# Side-chain swaps in a minibinder against an archaeal antitoxin-family protein

Target, an archaeal antitoxin Xre/MbcA/ParS-like toxin-binding domain-containing protein (possibly a single domain): MYIDDLLKQDKFKELDTFLSEEMHKYAGNDLVKQMLKIWESEASARNWFYSKIIALGNKRPYDFCKEGKIKEVSNLLGRIEHGVYS

Starting minibinder, 69 residues: SSEFGIYVELIFELFDKYEDLFDEFIRILAGNDADEETVEKLYEIVDKNVKDPLDAAIMKILVEILVSN

A model of the two together, with the target as the first chain:
Amino acid sequence: MYIDDLLKQDKFKELDTFLSEEMHKYAGNDLVKQMLKIWESEASARNWFYSKIIALGNKRPYDFCKEGKIKEVSNLLGRIEHGVYS
Amino acid sequence: SSEFGIYVELIFELFDKYEDLFDEFIRILAGNDADEETVEKLYEIVDKNVKDPLDAAIMKILVEILVSN
């Protein structure tokens, strides 16, 4: 493994940290707990939080939370957890 | 894995959204040593042209990756 590959891995970890910090900032503690309950890891929660979701009009949960629409994201997670989709 | 897939999506979206900026970064890096002054110049271009704070932060990390190679 070359030193350049190690540097790229360090920058990937920096991106992980940044995306996690932004997620926690805009989602808030309650939604993060809900996401971790459903997705079972920080990495999987990040992946969902920043993915475009058809149920959200092809917007990201991040986009909704940044607009203050945290409850809409929480409601979607509740439907996913209990097998109810709209 | 799923975390690797989200990075690919984020990066492709940035390349598509900011194609002209990435072309400029490549031209600057082709014509200059990847020194501290050059990195500062690239960051200034990001700050002037990228208004979304998430996009700007990711772009600066990508600049660091580009200059490290």

The site is mostly helical. It mixes hydrophobic target residues, including F12, L15, F18, L19 and Y50, with polar ones such as K11, E14, D16 and N47. The binder meets it mainly with helices 1 and 4.

All structures and effects here are computational, so each verdict comes from a prediction and not an assay. Each design makes swaps in the parent, the best binder so far.

## F4->L/V8->K

Neither F4 nor V8, both in binder helix 1, touches the target consistently. Predicted affinity after F4->L/V8->K is essentially unchanged, and the parent stays. L4 grazes target L7, while K8 rests on it and forms a salt bridge with target D4, so a new charge pair does not guarantee a gain.

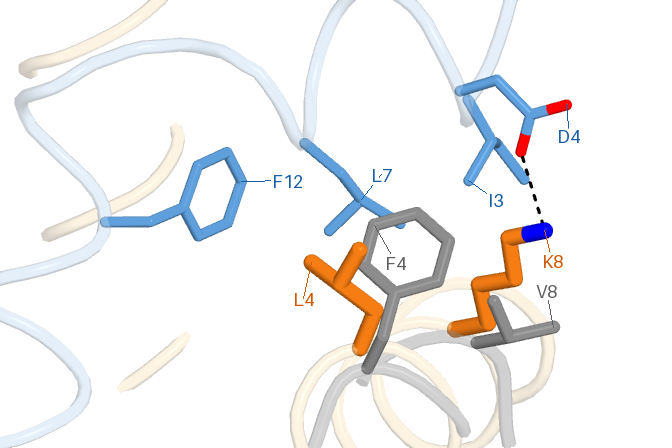
F4->L/V8->K, with old side chains in gray, new ones in orange, and target I3, D4, L7 and F12 in blue. Only one of the repeated predictions is pictured each time, with dashes for its possible hydrogen bonds; the description keeps to bonds found in a majority of the models.

## Y7->R/I58->T

Binder Y7 lies against target F12, L15 and L19 and hydrogen-bonds to target D16; I58, in helix 4, contacts target L15. Where these swaps are made, modelled affinity is preserved, and the parent stays. R7 loses target L19 but forms a salt bridge with D16, and T58 still reaches L15. Gains and losses may cancel.

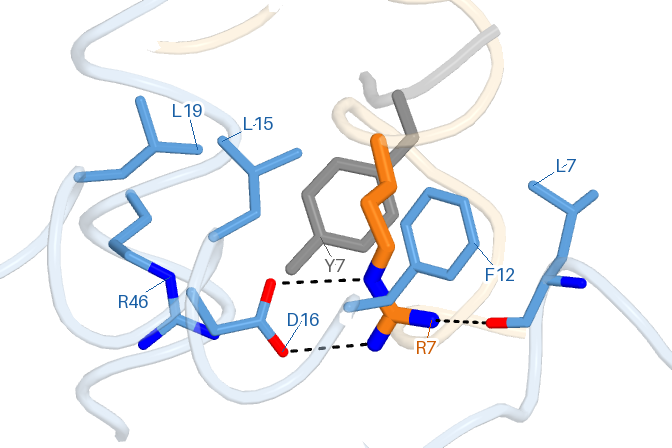
Y7->R with target F12, L15, D16 and L19.

## F4->L/I6->L/A57->V

Binder I6 touches target N47 and Y50, A57 touches target F18, and F4 has no steady partner. Relative to the parent, the swaps seem to leave predicted complex formation unaffected and are dropped. L4 reaches target I3 and L7, perhaps offsetting L6's loss of target Y50, while V57 keeps its partner.

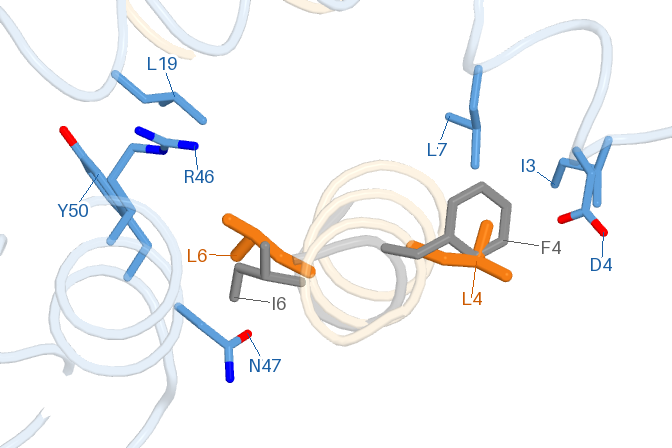
F4->L/I6->L with target I3, L7, N47 and Y50.

## I6->L/A57->V

Only the side chains facing target N47, Y50 and F18 change here. This variant's computed affinity is similar to the parent's, and it is set aside. L6 again loses target Y50, so the previous design evidently does not need L4 to compensate.

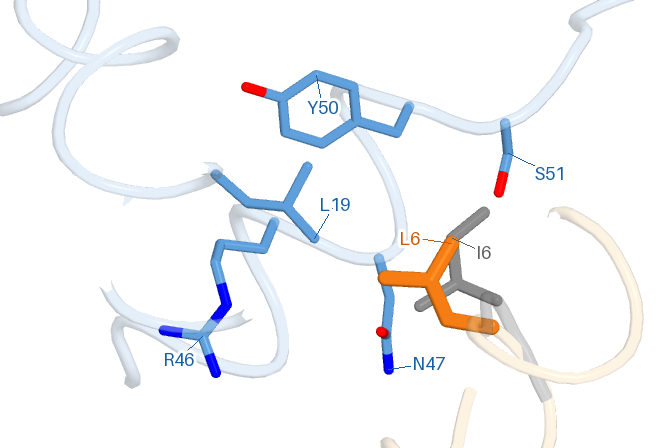
I6->L with target L19, R46, N47 and Y50.

## Y7->L/L54->N

Binder Y7 covers the patch around target D16, and L54, in helix 4, lies against target F18 and Y62. Predicted binding worsens, and the swaps are discarded. No reliable complex emerges to inspect. Plausibly, leucine cannot satisfy D16, or polar asparagine suits the aromatic patch poorly.

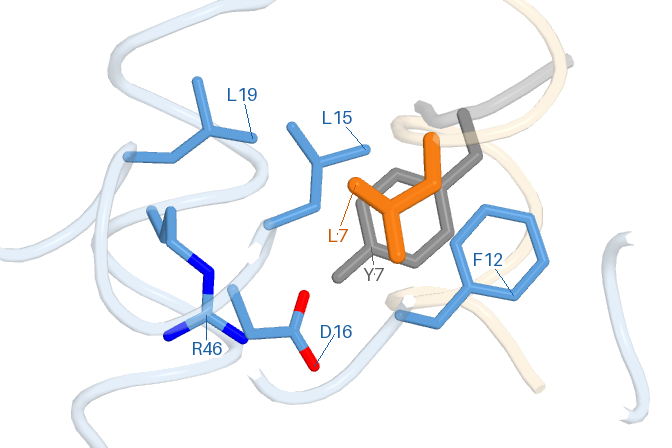
Y7->L with target F12, L15, D16 and L19.

## Y7->R/V8->K

Binder Y7 hydrogen-bonds to target D16, while V8 has no steady contact. Predicted affinity after Y7->R/V8->K is improved, making this the parent. R7 pairs with target D16 while still touching target F12 and L15, and K8 lies on target L7. Binder F12 and F15 gain target I3. Long cationic side chains may suit this mixed acidic and nonpolar surface, although neither swap helps in its earlier pairing.

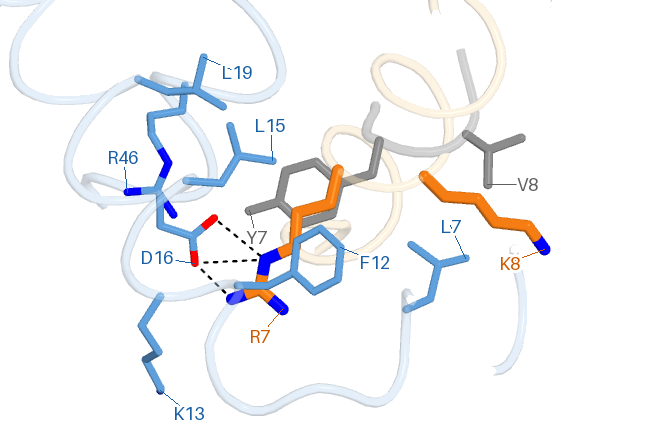
Y7->R/V8->K with target L7, F12, L15 and D16.

## E9->L/I61->V/L62->Y

Binder E9 grazes target S51; in helix 4, I61 contacts target L15 and F18, and L62 contacts target F12. With these swaps, modelled affinity falls sharply, and the parent stays. The binder's placement is uncertain. Tyrosine may crowd the interface, but the three effects cannot be separated.

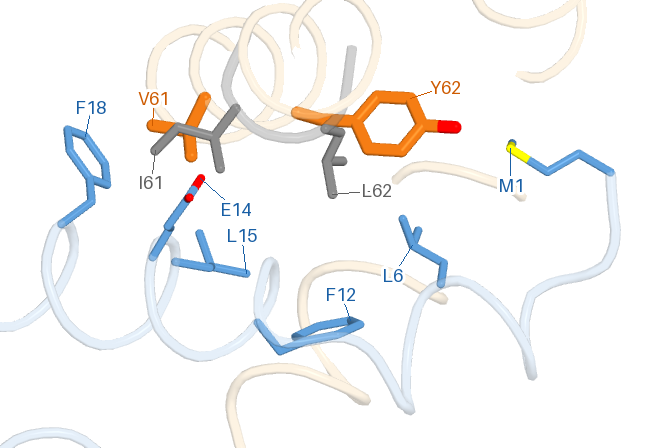
I61->V/L62->Y with target F12, L15 and F18.

## F12->L/S68->N/N69->Q

Binder F12 touches target I3, S68 touches target K11, and terminal N69 meets target M1 and Q9. The swaps seem to leave predicted complex formation unaffected and are not kept. L12 only brushes target I3, N68 retains K11, and Q69 preserves a hydrogen bond to Q9, suggesting tolerance for conservative changes.

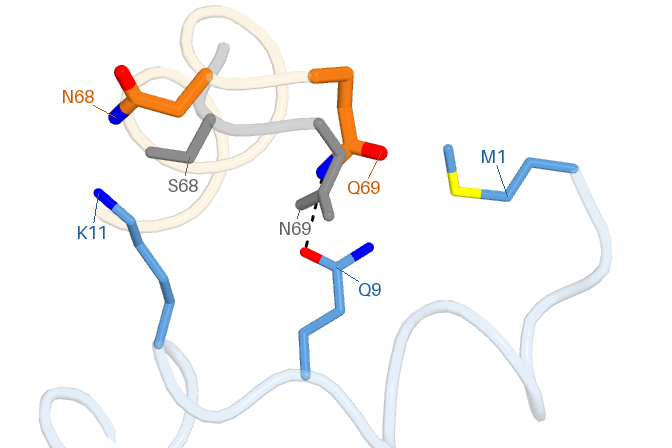
S68->N/N69->Q with target M1, Q9 and K11.

## L62->E/L66->F

In binder helix 4, L62 rests on target F12 and L66 grazes target L6. This variant's computed affinity is far lower than the parent's, and it is discarded. Its contacts cannot be assigned reliably, but placing a carboxylate against a phenylalanine face is a likely cost.

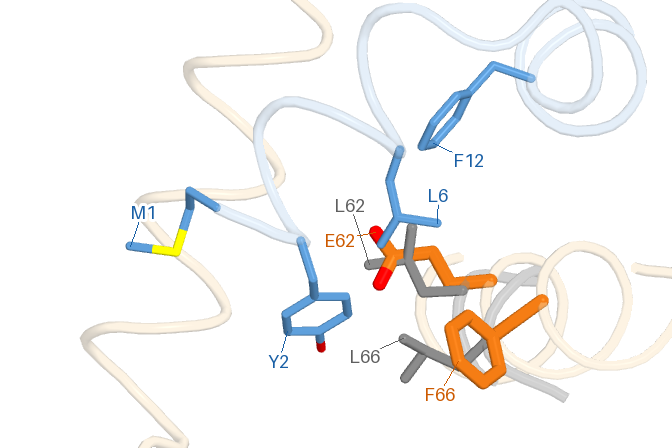
L62->E/L66->F with target M1, Y2, L6 and F12.

## I6->L/E9->R

Binder I6 contacts target N47 and Y50, while E9 hardly reaches target S51. Predicted binding improves, giving a new parent. L6 settles against target L19, R46 and Y50, and R9 hydrogen-bonds to target N47, S51 and the Y50 backbone. Since I6->L brings no gain earlier, arginine's reach and multiple donors are the likelier cause, though the swaps may cooperate.

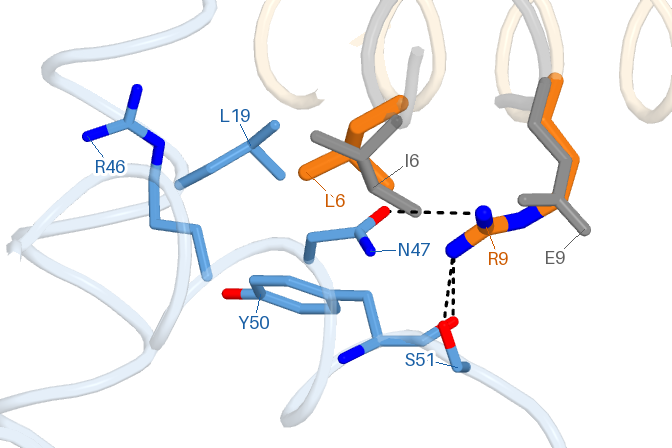
I6->L/E9->R with target L19, R46, N47, Y50 and S51.

## E3->N/F4->L/N69->Q

Binder E3 sits near the like-charged target D16, F4 touches target K8, and N69 makes only glancing contacts. Expected affinity after these swaps is improved, and all carry forward. N3 lies against target D16 and hydrogen-bonds to target R46; L4 contacts target D4, L7 and K8; Q69 grazes target K11. Relief of charge repulsion plausibly contributes, but is not tested alone.

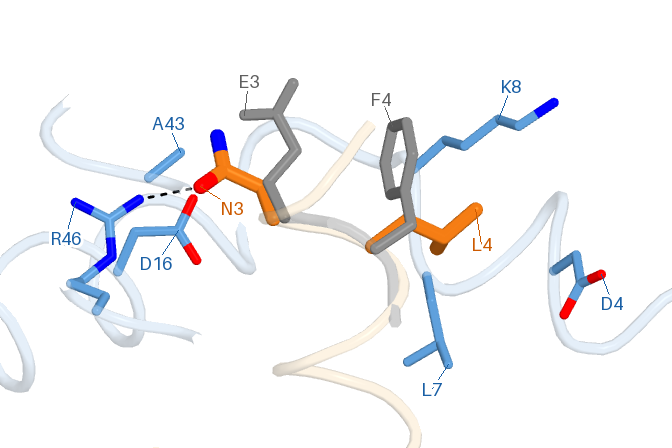
E3->N/F4->L with target D4, L7, K8, D16 and R46.

## I26->M/I61->V

I26, in binder helix 2, has no steady target contact, whereas I61 spans target E14, L15 and F18. Where these swaps are made, predicted affinity slips, and the parent stays. V61 retains only L15, and binder I58 also loses target F18. M26 gains no partner, so reduced packing by valine is the likelier explanation.

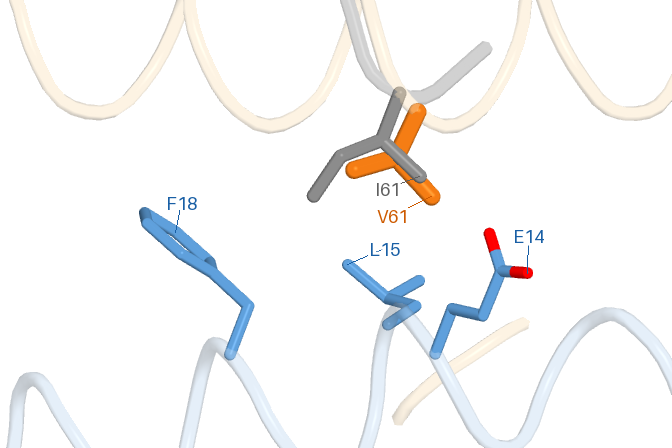
I61->V with target E14, L15 and F18.

## I11->V/V63->A/I65->A

Binder I11 touches target F12, I65 touches target K11 and F12, and V63 has no steady partner. Relative to the parent, the swaps seem to favor modelled complex formation, and they are kept. V11 brushes target L7, A65 retains target F12, and A63 stays out of contact. Binder I61 shifts from target F18 to F12, suggesting that smaller side chains let the helices reseat.

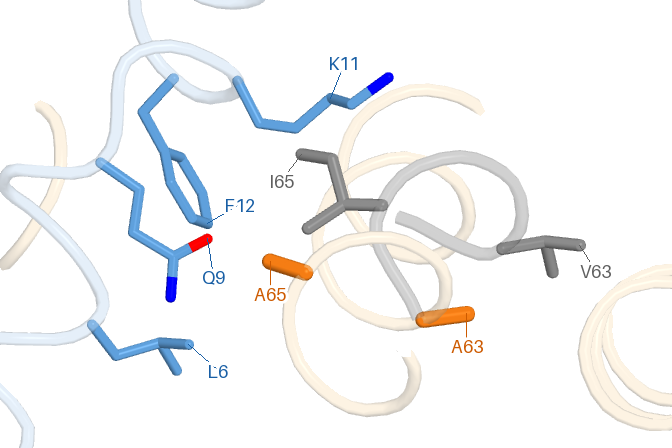
V63->A/I65->A with target L6, Q9, K11 and F12.

## A57->V/I61->V

Binder A57 contacts target F18, and I61 now contacts target K11, F12, E14 and L15. This variant's predicted affinity is higher, and it becomes the parent. V57 keeps F18, V61 loses only E14, and binder A65 gains target L6 and a backbone hydrogen bond to target Q9. I61->V appears earlier in losing designs, so its fit probably depends on V57 or the recently trimmed neighbors.

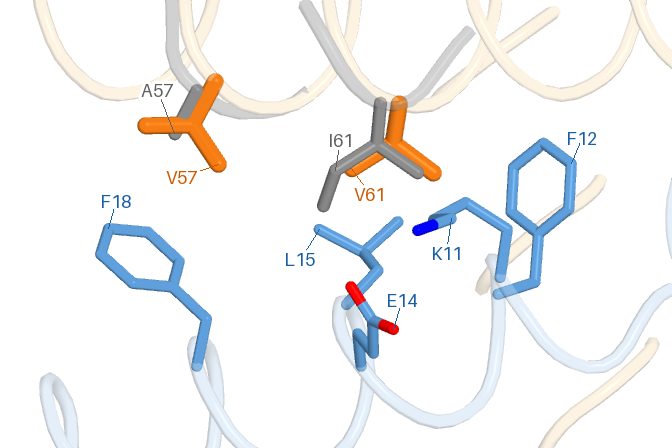
A57->V/I61->V with target K11, F12, E14, L15 and F18.

## R7->Y/Q69->Y

Binder R7 pairs with target D16 and hydrogen-bonds to the target L7 backbone; Q69 touches target L6. Predicted binding worsens greatly, and the parent stays. Y7 hydrogen-bonds to D16 without a salt bridge, and Y69 contacts target Y2 and L6. Binder N3, L4 and L6 all lose interactions, suggesting that tyrosine no longer fits the remodelled helix 1, though Y69 may share the blame.

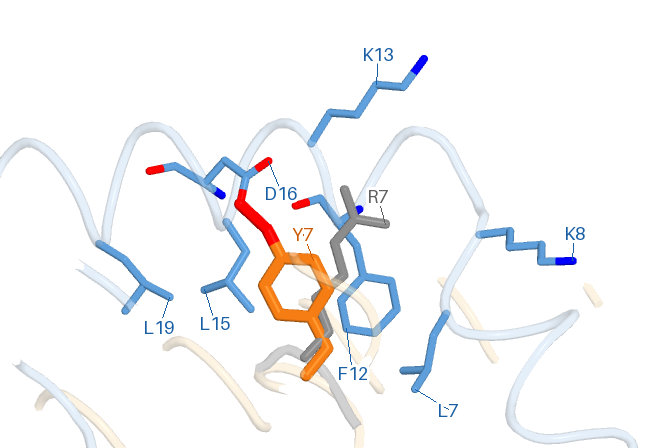
R7->Y with target L7, F12, L15 and D16.

## S2->P/K41->M/M59->F

Binder S2 (N-terminal loop), K41 (helix 3) and M59 (helix 4) lack steady target contacts. Computed affinity after the swaps is about unchanged, and none is kept. Only P2 reaches the target, at A43, apparently adding little.

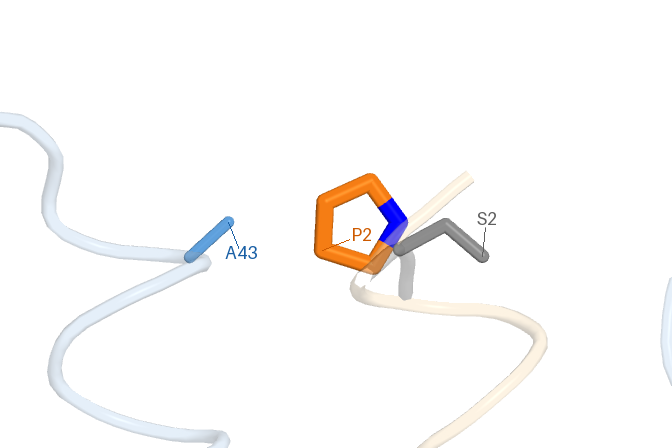
S2->P with target A43.

## E64->R/L66->F

Binder E64 forms a salt bridge with target K11 but lies near target E14; L66 touches target L6. With these swaps, modelled affinity drops, and the parent stays. R64 still touches K11, F66 keeps L6, and binder V61 loses target L15. Losing the charge pair may outweigh relief of repulsion from E14, although phenylalanine's bulk could also matter.

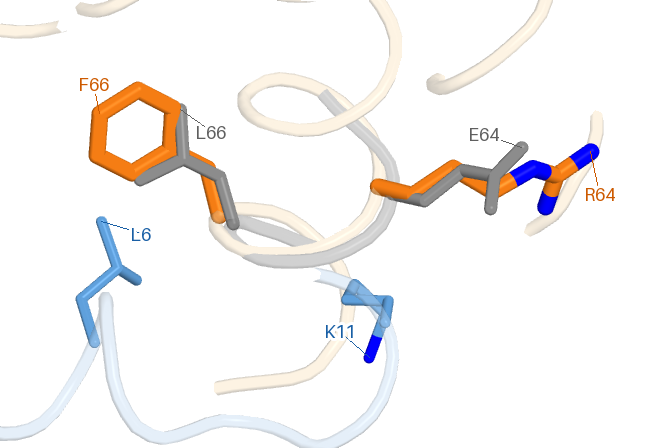
E64->R/L66->F with target L6 and K11.

## N3->D/L10->P

Binder N3 hydrogen-bonds to target D16 and R46, and L10 rests on target L19. The swaps are predicted to strongly disfavor complex formation and are dropped. No dependable binding geometry results. Proline probably disrupts helix 1, and aspartate may restore repulsion from D16.

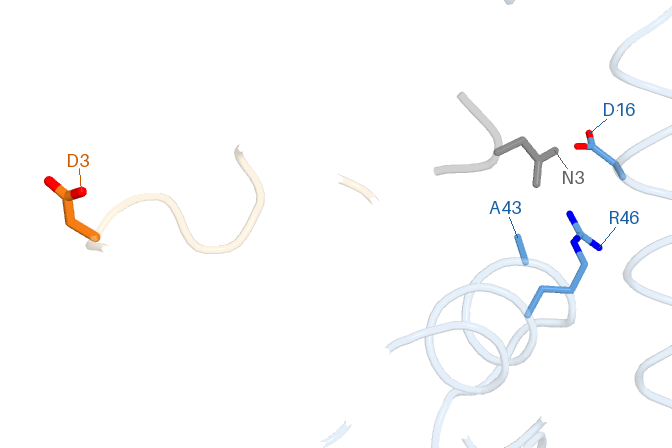
N3->D, laid onto the parent's pose, with target D16, A43 and R46.

## S2->P/I26->M/M59->F

Binder S2, I26 and M59 make no consistent contact with the target. This variant's expected affinity is similar, so the parent stays. P2 again touches target A43, while M26 and F59 find no partner, which may explain the lack of effect.

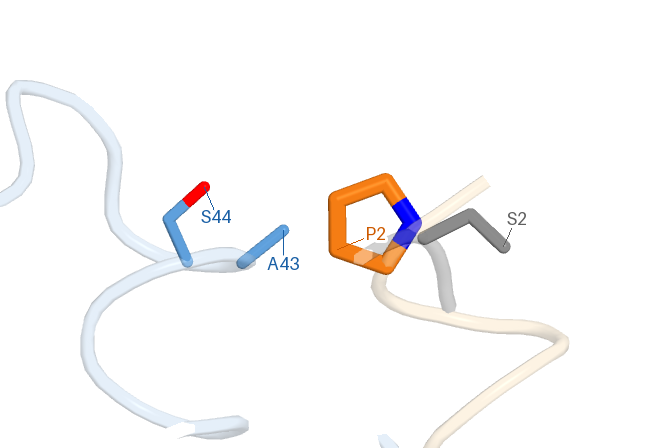
S2->P with target A43 and S44.

## What the target wants from a binder

The best design is the one produced by A57->V/I61->V, and its predicted binding is far better than that of the start. It carries E3->N/F4->L/I6->L/Y7->R/V8->K/E9->R/I11->V/A57->V/I61->V/V63->A/I65->A/N69->Q.

Final sequence: SSNLGLRKRLVFELFDKYEDLFDEFIRILAGNDADEETVEKLYEIVDKNVKDPLDAVIMKVLAEALVSQ

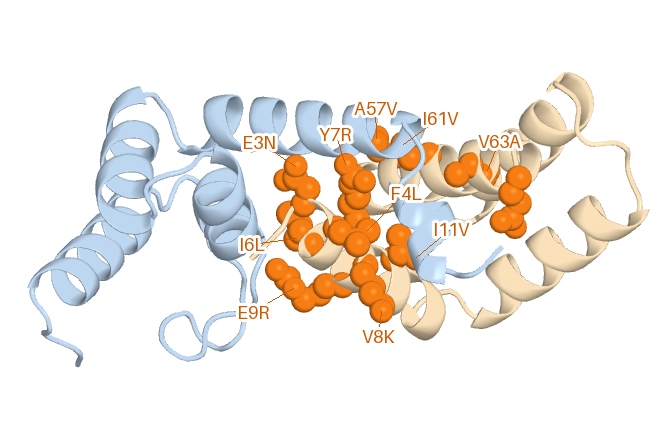
The final complex, with the target in pale blue, the binder in pale orange, and side chains that differ from the start as orange spheres.

On binder helix 1, the predictions favor a neutral amide at position 3, beside target D16 and R46. They favor long cationic side chains at 7, 8 and 9, which respectively meet target D16, D4 and the polar groups of N47, Y50 and S51. Binder leucines at 4, 6 and 10 supply packing around target L7, L19 and Y50.

On helix 4, they favor aliphatic side chains at 54, 57, 58 and 61 over target F12, L15, F18 and Y62, with a small residue at 65 and glutamate at 64 facing target K11. Sizes appear to work in combination, since valine at 61 accompanies a gain only when its neighbors also change.

The predictions argue against acid at binder position 3 or 62, asparagine at 54, arginine at 64, aromatics at 62 or 66, proline within helix 1, and a return to tyrosine at 7 once that helix is remodelled. Each of these cautions is an inference from designs carrying several swaps.